Nanobody substitutions against an S26 family signal peptidase

The target is an S26 family signal peptidase from the Terrabacteria group: MTDRIENVLASEGLFVNTTAGVSMWPMLRDRRDVIVIRPLRDGERLKIGDVPLYRDGDRYVLHRVVGVHDGWYAIRGDNCLPTERVPNDRILGVLCEFHRGARRVNVESRGYRMYWRFWLAVWPVRKLWKLVHGGLLGLRP

The starting nanobody, numbered sequentially, is: QVQLQESGGGLVQAGGSLRLSCAASGSVKNPIFVTWYRQAPGKQREWVATMLSSGILYYASSVEGRFTLSRDNAKNTVYLQMNSLKPEDTAVYYCNLNTEDGEYWGQGTQVTVSS

Co-folded model of the target and the binder:
């Protein structure tokens, strides 16, 4: 029996748990690293680089904003090819810190900002690499 | 196999204090965090506080400033010190251990705060 994450955020102000999957690799490892999600502040707009939690059907998704538009965001996992269009009203909260092993990372930190700026800047190369080697190998690395 | 045992619950007057314990028996491998939850009759389970294996602490807004997590690694025990208790804190308190290999729950301990 579990409460929905949006209810936890509304009542308690934070949601703390591990993640599943590899969509935010290399930043987050499957079932090892801990995320800390906060609710959005009144009137808050997400920025490129922010990592919102949003709902996709019955699933919760934690991916990165790669574009800001009127009424919606372009969002993509750090280890994913597809970019999704996510309306503002599907955003439940935003990552405020995470723990990669014992290392605590606040999303306002300079080192973290350099990481995601670099990761997004090299997206065209990463996309080409995934298309070429994904098609050539057809297998897990 | 890990088993968790909560203790320290009871009846206390509003404004009082209790300390809950969550003791782990067995070999705990690769712990990630310990979480306290509570559940009042007829209500959904509610998050209270989390301690990461690193020792970093997070508290629900309803208890921050009044409850304090601590641990004794030699005894494999996590403590929840509950001060300034209110009737709204009345619930069964459960501890939950999350590890790389799975999660474990205790049986719960009853806390009752009278006005």
């Amino acid at each position: 029996m579990t409460d929905r994450i949006e209810n936890v955020l509304a009542s308690e102000g934070l949601f703390v748990n591990t993640t599943a999957g590899v969509s935010m690799w290399p930043m987050l490892r499957d079932r090892r690293d801990v995320i800390v999600i906060r609710p959005l502040r009144d009137g808050e707009r997400l920025k490129i680089g922010d990592v919102p939690l949003y709902r996709d059907g019955d699933r919760y998704v934690l991916h990165r904003v790669v574009g800001v538009h009127d009424g919606w965001y372009a969002i993509r996992g750090d280890n994913c090819l597809p970019t999704e269009r996510v309306p503002n009203d599907r955003i439940l909260g935003v990552l405020c810190e995470f723990h990669r092993g014992a290392r605590r990372v606040n999303v306002e930190s300079r080192g973290y900002r350099m990481y995601w700026r670099f990761w997004l800047a090299v997206w065209p190369v990463r996309k080409l690499w995934k298309l070429v080697h994904g098609g050539l190998l057809g297998l897990r690395p | 196999q890990v088993q968790l045992q909560e203790s320290g619950g009871g009846l206390v007057q509003a404004g009082g204090s209790l300390r809950l314990s969550c003791a782990a028996s067995g070999s705990v491998k690769n712990p990630i965090f310990v979480t306290w939850y509570r559940q009042a009759p007829g209500k959904q389970r509610e998050w209270v506080a989390t301690m990461l294996s690193s020792g970093i602490l997070y508290y629900a807004s309803s208890v921050e400033g009044r409850f304090t997590l601590s641990r004794d690694n030699a005894k494999n025990t996590v403590y929840l010190q509950m001060n300034s208790l209110k009737p709204e804190d009345t619930a069964v308190y459960y501890c939950n251990l999350n590890t790389e290999d799975g999660e474990y729950w205790g049986q719960g301990t009853q806390v009752t705060v009278s006005s």

All structures and outcomes here are computed predictions of the binding interface, not measurements.

1. We begin with L52H, in CDR2, where the leucine packs against target V34 and H99. If L52H is introduced into the binder, predicted binding weakens sharply. No reliable bound structure emerges, so we have no contacts to explain why, and we keep the starting design.

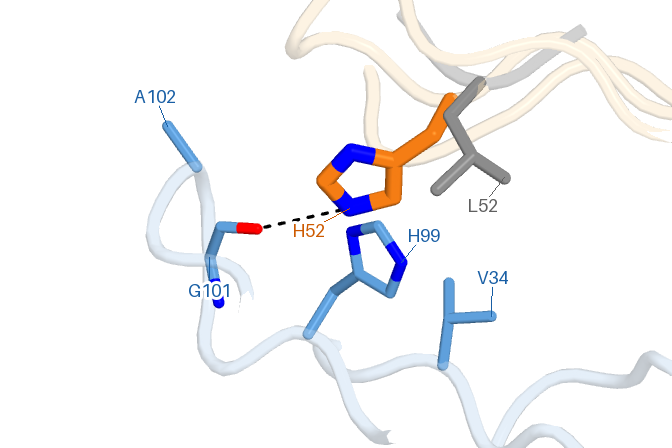
L52H near target V34, H99, G101 and A102, with the old side chain gray, the new one orange and target residues blue. Each close-up shows one of several predicted models, with close polar atoms joined by dashes; the description keeps to bonds found in a majority of the models.

2. Next is I56T+L57K+N98T. Binder I56 rests on target H99 and R104, L57 has no stable contact, and N98, in CDR3, grazes target N17 and T18. Engineered into the running best, these substitutions preserve predicted binding. T56 keeps the isoleucine's partners, while K57 and T98 make no lasting contact. A smaller branched side chain seems sufficient at 56, but nothing is carried forward.

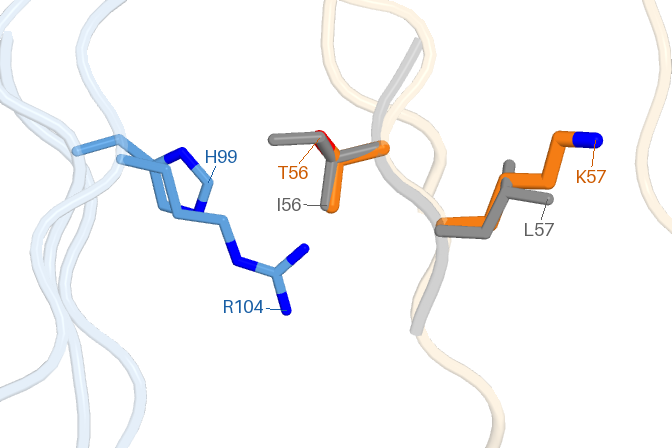
I56T and L57K, with target H99 and R104.

3. In I32F+T50P+E100A, the CDR1 isoleucine lies against target T18, the CDR2 threonine brushes target V16, and the CDR3 glutamate packs on target R32. The binder bearing them falls far below the running best in the prediction. Its placement is uncertain. Proline may distort the strand leading into CDR2, but we cannot separate the substitutions.

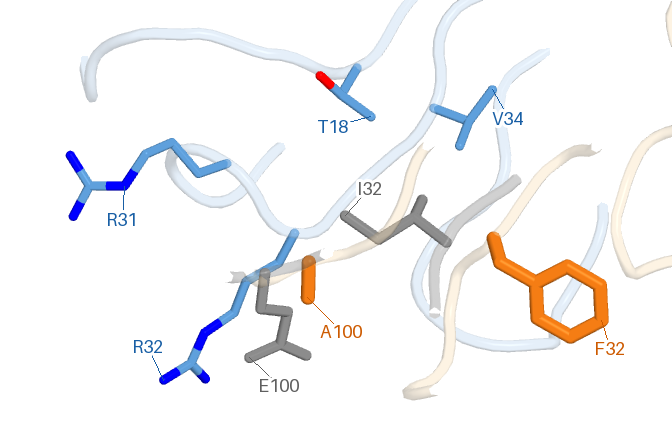
I32F and E100A, with target T18, R31, R32 and V34.

4. Now take Y58K+D101K. Binder Y58, in CDR2, packs against target V16, V36 and E97 and hydrogen-bonds to E97 and H99, while binder D101 only skims target R31. If both lysines are introduced, binding is expected to weaken greatly. There is no dependable complex to inspect. Lysine could pair with E97, but it probably cannot replace a flat ring over the valines, and D101K may also contribute.

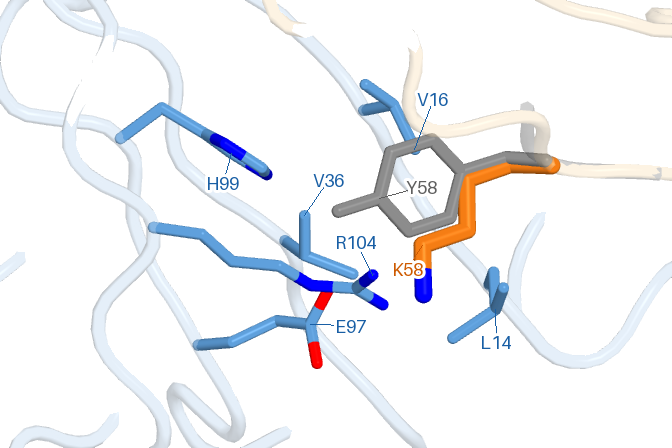
Y58K laid onto the earlier design's pose, with target L14, V16, V36, E97, H99 and R104.

5. We turn to F33M+S53Y+I56V. Binder F33, in CDR1, touches target N17 and V34, S53 has no steady partner, and I56 sits on target H99 and R104. Engineered into the running best, this combination tightens predicted binding. M33 now lies along target N17 and T18, V56 keeps the same partners, and Y53 makes no consistent contact. Binder S61 loses a backbone hydrogen bond with target E12. Flexible methionine may follow the target strand better than a rigid ring, though no substitution is isolated. This mutant becomes the running best.

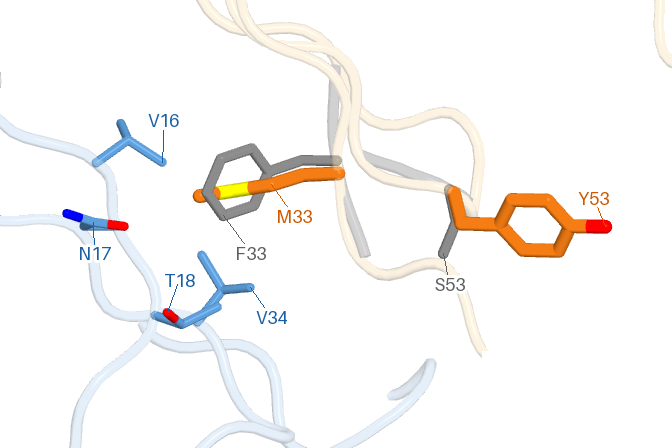
F33M and S53Y, with target V16, N17, T18 and V34.

6. L52R+N98Y replaces the leucine against target V34 and H99 and the asparagine at the edge of target N17 and T18. The binder bearing this pair is predicted to underperform the running best by a wide margin. It finds no convincing pose. A long, charged arginine may fit poorly against the valine, or tyrosine may crowd position 98.

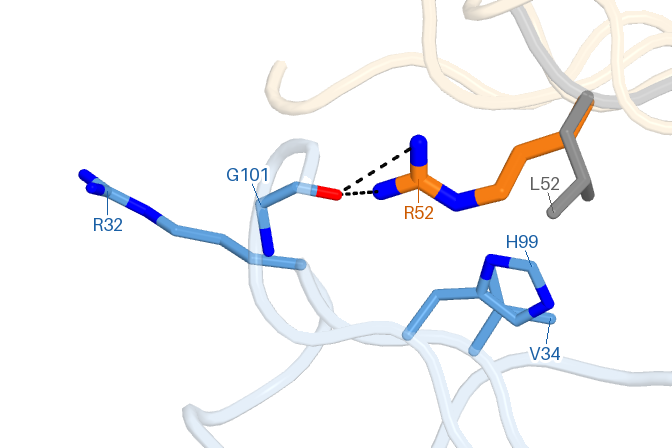
L52R, with target R32, V34, H99 and G101.

7. M33Q+V34L changes the methionine on target N17 and T18 and the binder's own V34, which has no regular target contact. If these are introduced, predicted binding stays about the same. Q33 keeps the packing and hydrogen-bonds to target T18, including its backbone, while L34 stays uninvolved. Binder I32 and N98 pick up target R31, and S54 reaches target A102, but W47 loses target L14. The new hydrogen bonds may only repay the cost of burying a polar amide. We keep the running best.

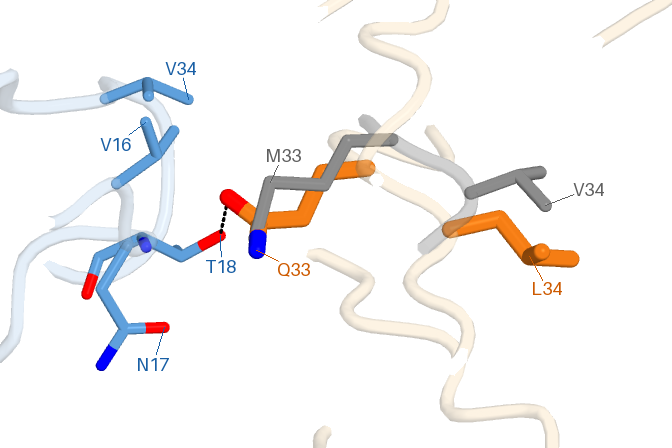
M33Q and V34L, with target V16, N17, T18 and V34.

8. Consider V56I+Y58L. The valine touches target H99 and R104, and the tyrosine now covers target L14, V16, V36 and E97, with hydrogen bonds to E97 and H99. Engineered into the running best, the pair greatly loosens predicted binding. No trustworthy pose results. Since isoleucine was accommodated at 56 in the starting design, suspicion falls on Y58L, which stays hydrophobic but gives up both ring and hydroxyl.

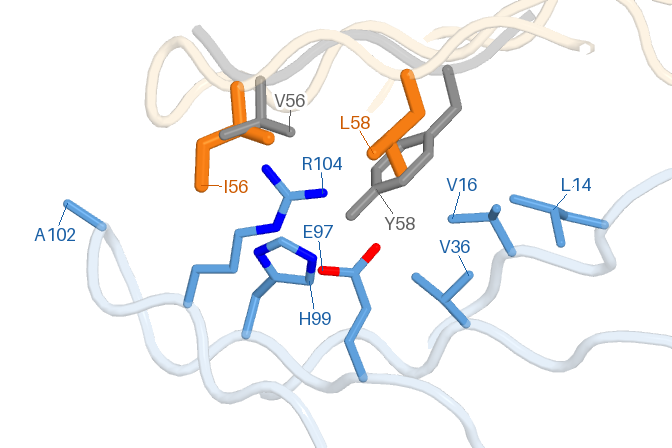
Y58L and V56I, with target L14, V16, V36, E97, H99, A102 and R104.

9. T50R+Y58R replaces that same tyrosine and the threonine that brushes target V16. The binder bearing both arginines does far worse than the running best in the model. It has no well-defined placement. Two bulky cations probably suit the valine patch poorly, and this is another mutant lacking Y58, although none changes that residue alone.

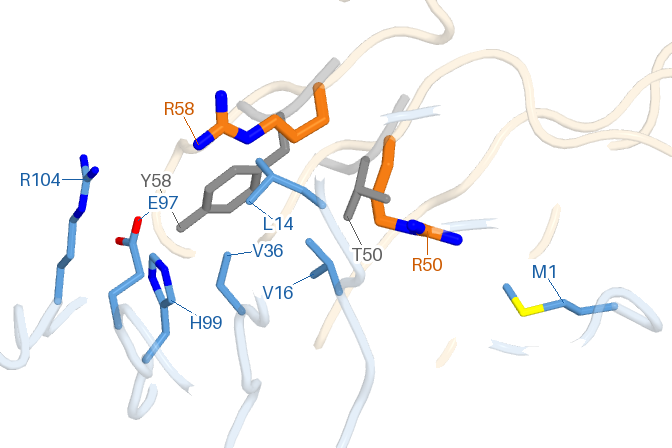
Y58R and T50R, with target M1, L14, V16, V36, E97, H99 and R104.

10. In I32D+L52Q+N98H, the isoleucine packs on target T18 and R32, the leucine meets target V34 and H99, and the asparagine lightly touches target N17 and T18. If all three are introduced, predicted binding drops steeply. The bound arrangement is unresolved. Giving up nonpolar packing at 32 or 52 may be costly, but we cannot assign the loss.

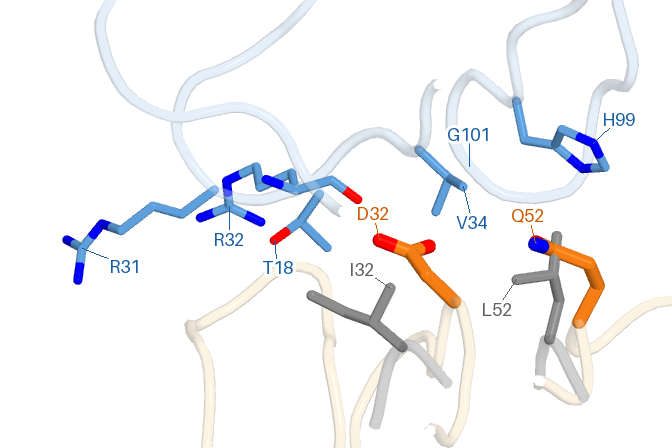
I32D and L52Q, with target T18, R31, R32, V34, H99 and G101.

11. Next comes M33S+V56T+G102A. Binder M33 lies on target N17 and T18, V56 on target H99 and R104, and G102, in CDR3, has no stable partner. Engineered into the running best, these substitutions loosen predicted binding substantially. S33 loses steady contact, T56 retains its packing, binder A102 grazes target R31, and S61 regains its backbone bond with target E12. Threonine at 56 was tolerated in mutant 2, so the likeliest explanation is that serine is too short at 33.

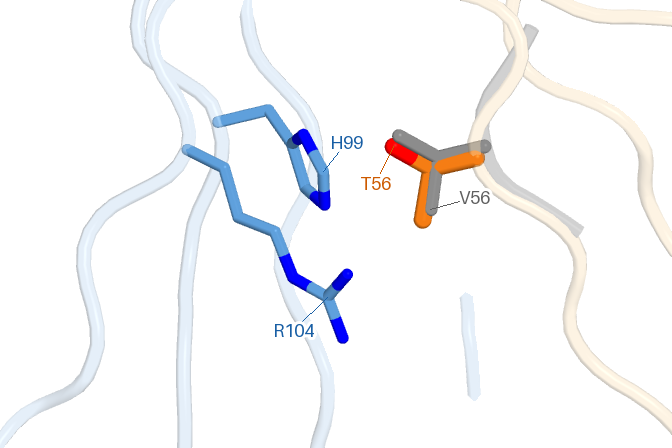
V56T, with target H99 and R104.

12. We return to L52H, with the leucine still against target V34 and H99. The binder bearing L52H is predicted to outperform the running best. H52 keeps that packing and adds a hydrogen bond to target H99. Binder M33 gains target V34, and W47 and T50 gain packing on target V16. A compact ring that both packs and hydrogen-bonds seems to suit this partly polar site. Yet the same substitution fared badly in mutant 1, so its benefit apparently depends on something in F33M+S53Y+I56V. We carry H52 forward.

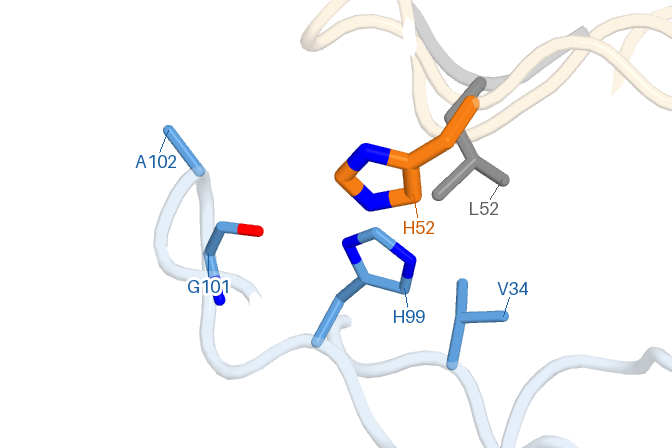
L52H, with target V34, H99, G101 and A102.

13. S54T alters a CDR2 serine that now rests on target A102. If S54T is introduced, modelled binding hardly changes. Threonine keeps the contact, and binder N98 settles against target T18. The extra methyl group appears to add little, and serine stays.

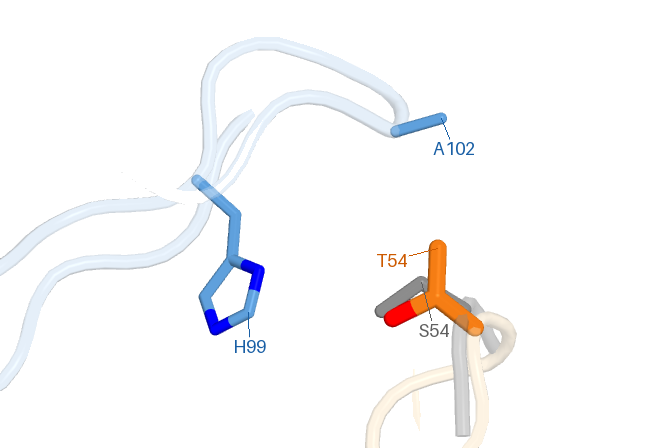
S54T, with target H99 and A102.

14. In E100W+G102A, the glutamate packs against target R32 and forms a salt bridge with it, while the glycine has no lasting contact. Engineered into the running best, the pair tightens predicted binding. The salt bridge goes, but W100 still packs on R32, and the backbones of binder W100 and A102 hydrogen-bond to target R31. Binder I32 also packs on R31, and N98 hydrogen-bonds to it. Tryptophan offers arginine a broad aromatic face, and alanine may steady the loop, though neither is tested alone. Both enter the running best.

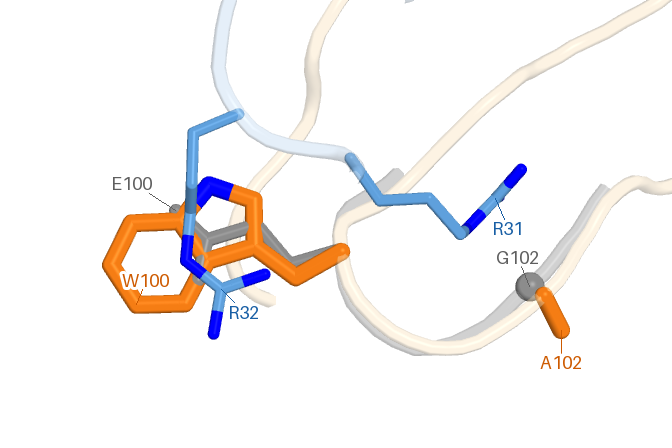
E100W and G102A, with target R31 and R32.

15. A102R replaces the binder alanine whose backbone bonds to target R31. The binder bearing A102R is predicted to perform like the running best. R102 only skims R31, and binder I32 loses its packing there. These losses leave the outcome essentially unchanged, which the contacts do not explain. We retain alanine.

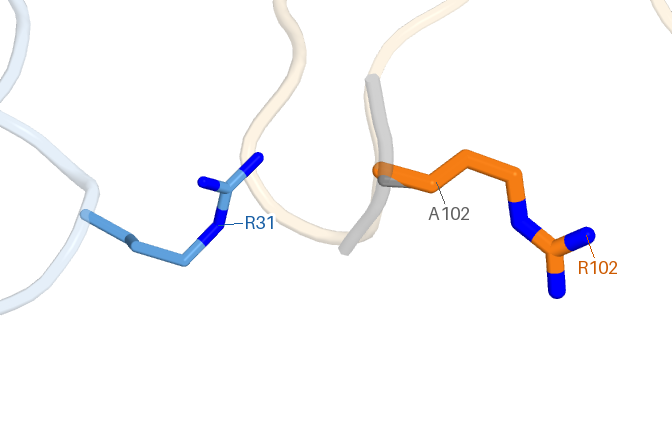
A102R, with target R31.

The best design overall is mutant 14, which carries F33M+L52H+S53Y+I56V+E100W+G102A. It has a confidently modelled interface and is predicted to bind far better than the start.

Its sequence is: QVQLQESGGGLVQAGGSLRLSCAASGSVKNPIMVTWYRQAPGKQREWVATMHYSGVLYYASSVEGRFTLSRDNAKNTVYLQMNSLKPEDTAVYYCNLNTWDAEYWGQGTQVTVSS

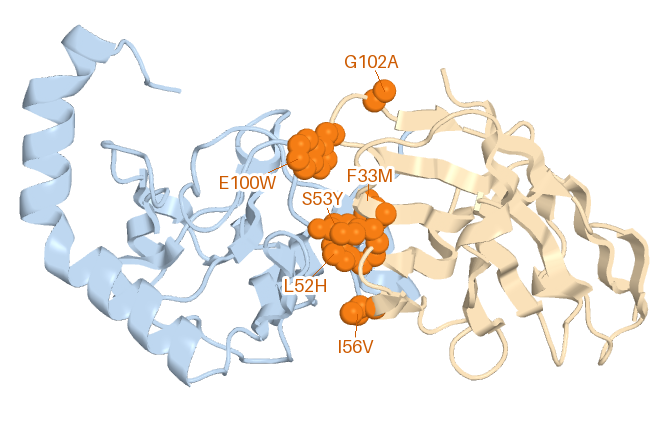
The final complex, with the target pale blue, the binder pale orange and side chains that differ from the start as orange spheres.

So what does this target want? The predictions favor tyrosine at binder position 58, covering target V16 and V36 and hydrogen-bonding to E97 and H99. They favor a long, uncharged side chain at 33, methionine or glutamine, along target N17 and T18, and a branched one at 56 against target H99 and R104. Histidine at 52 is favored in the company of M33, Y53 and V56. In the final model, H52 also bonds to the backbone of target G101, and Y53 packs on target G101 and A102.

In CDR3, the predictions favor W100 against target R32, paired with binder A102, in a loop whose backbone hydrogen-bonds to target R31. Binder I32 packs on target T18 and R31, while framework W47, A60, S61 and S62, never varied, gather around target E12.

The models argue against replacing Y58, shortening 33 to serine, or placing arginine or glutamine at 52. Proline or arginine at 50 and phenylalanine or aspartate at 32 also look risky, though all these warnings come from combined substitutions. And as L52H shows, a substitution's predicted value can depend on the residues around it.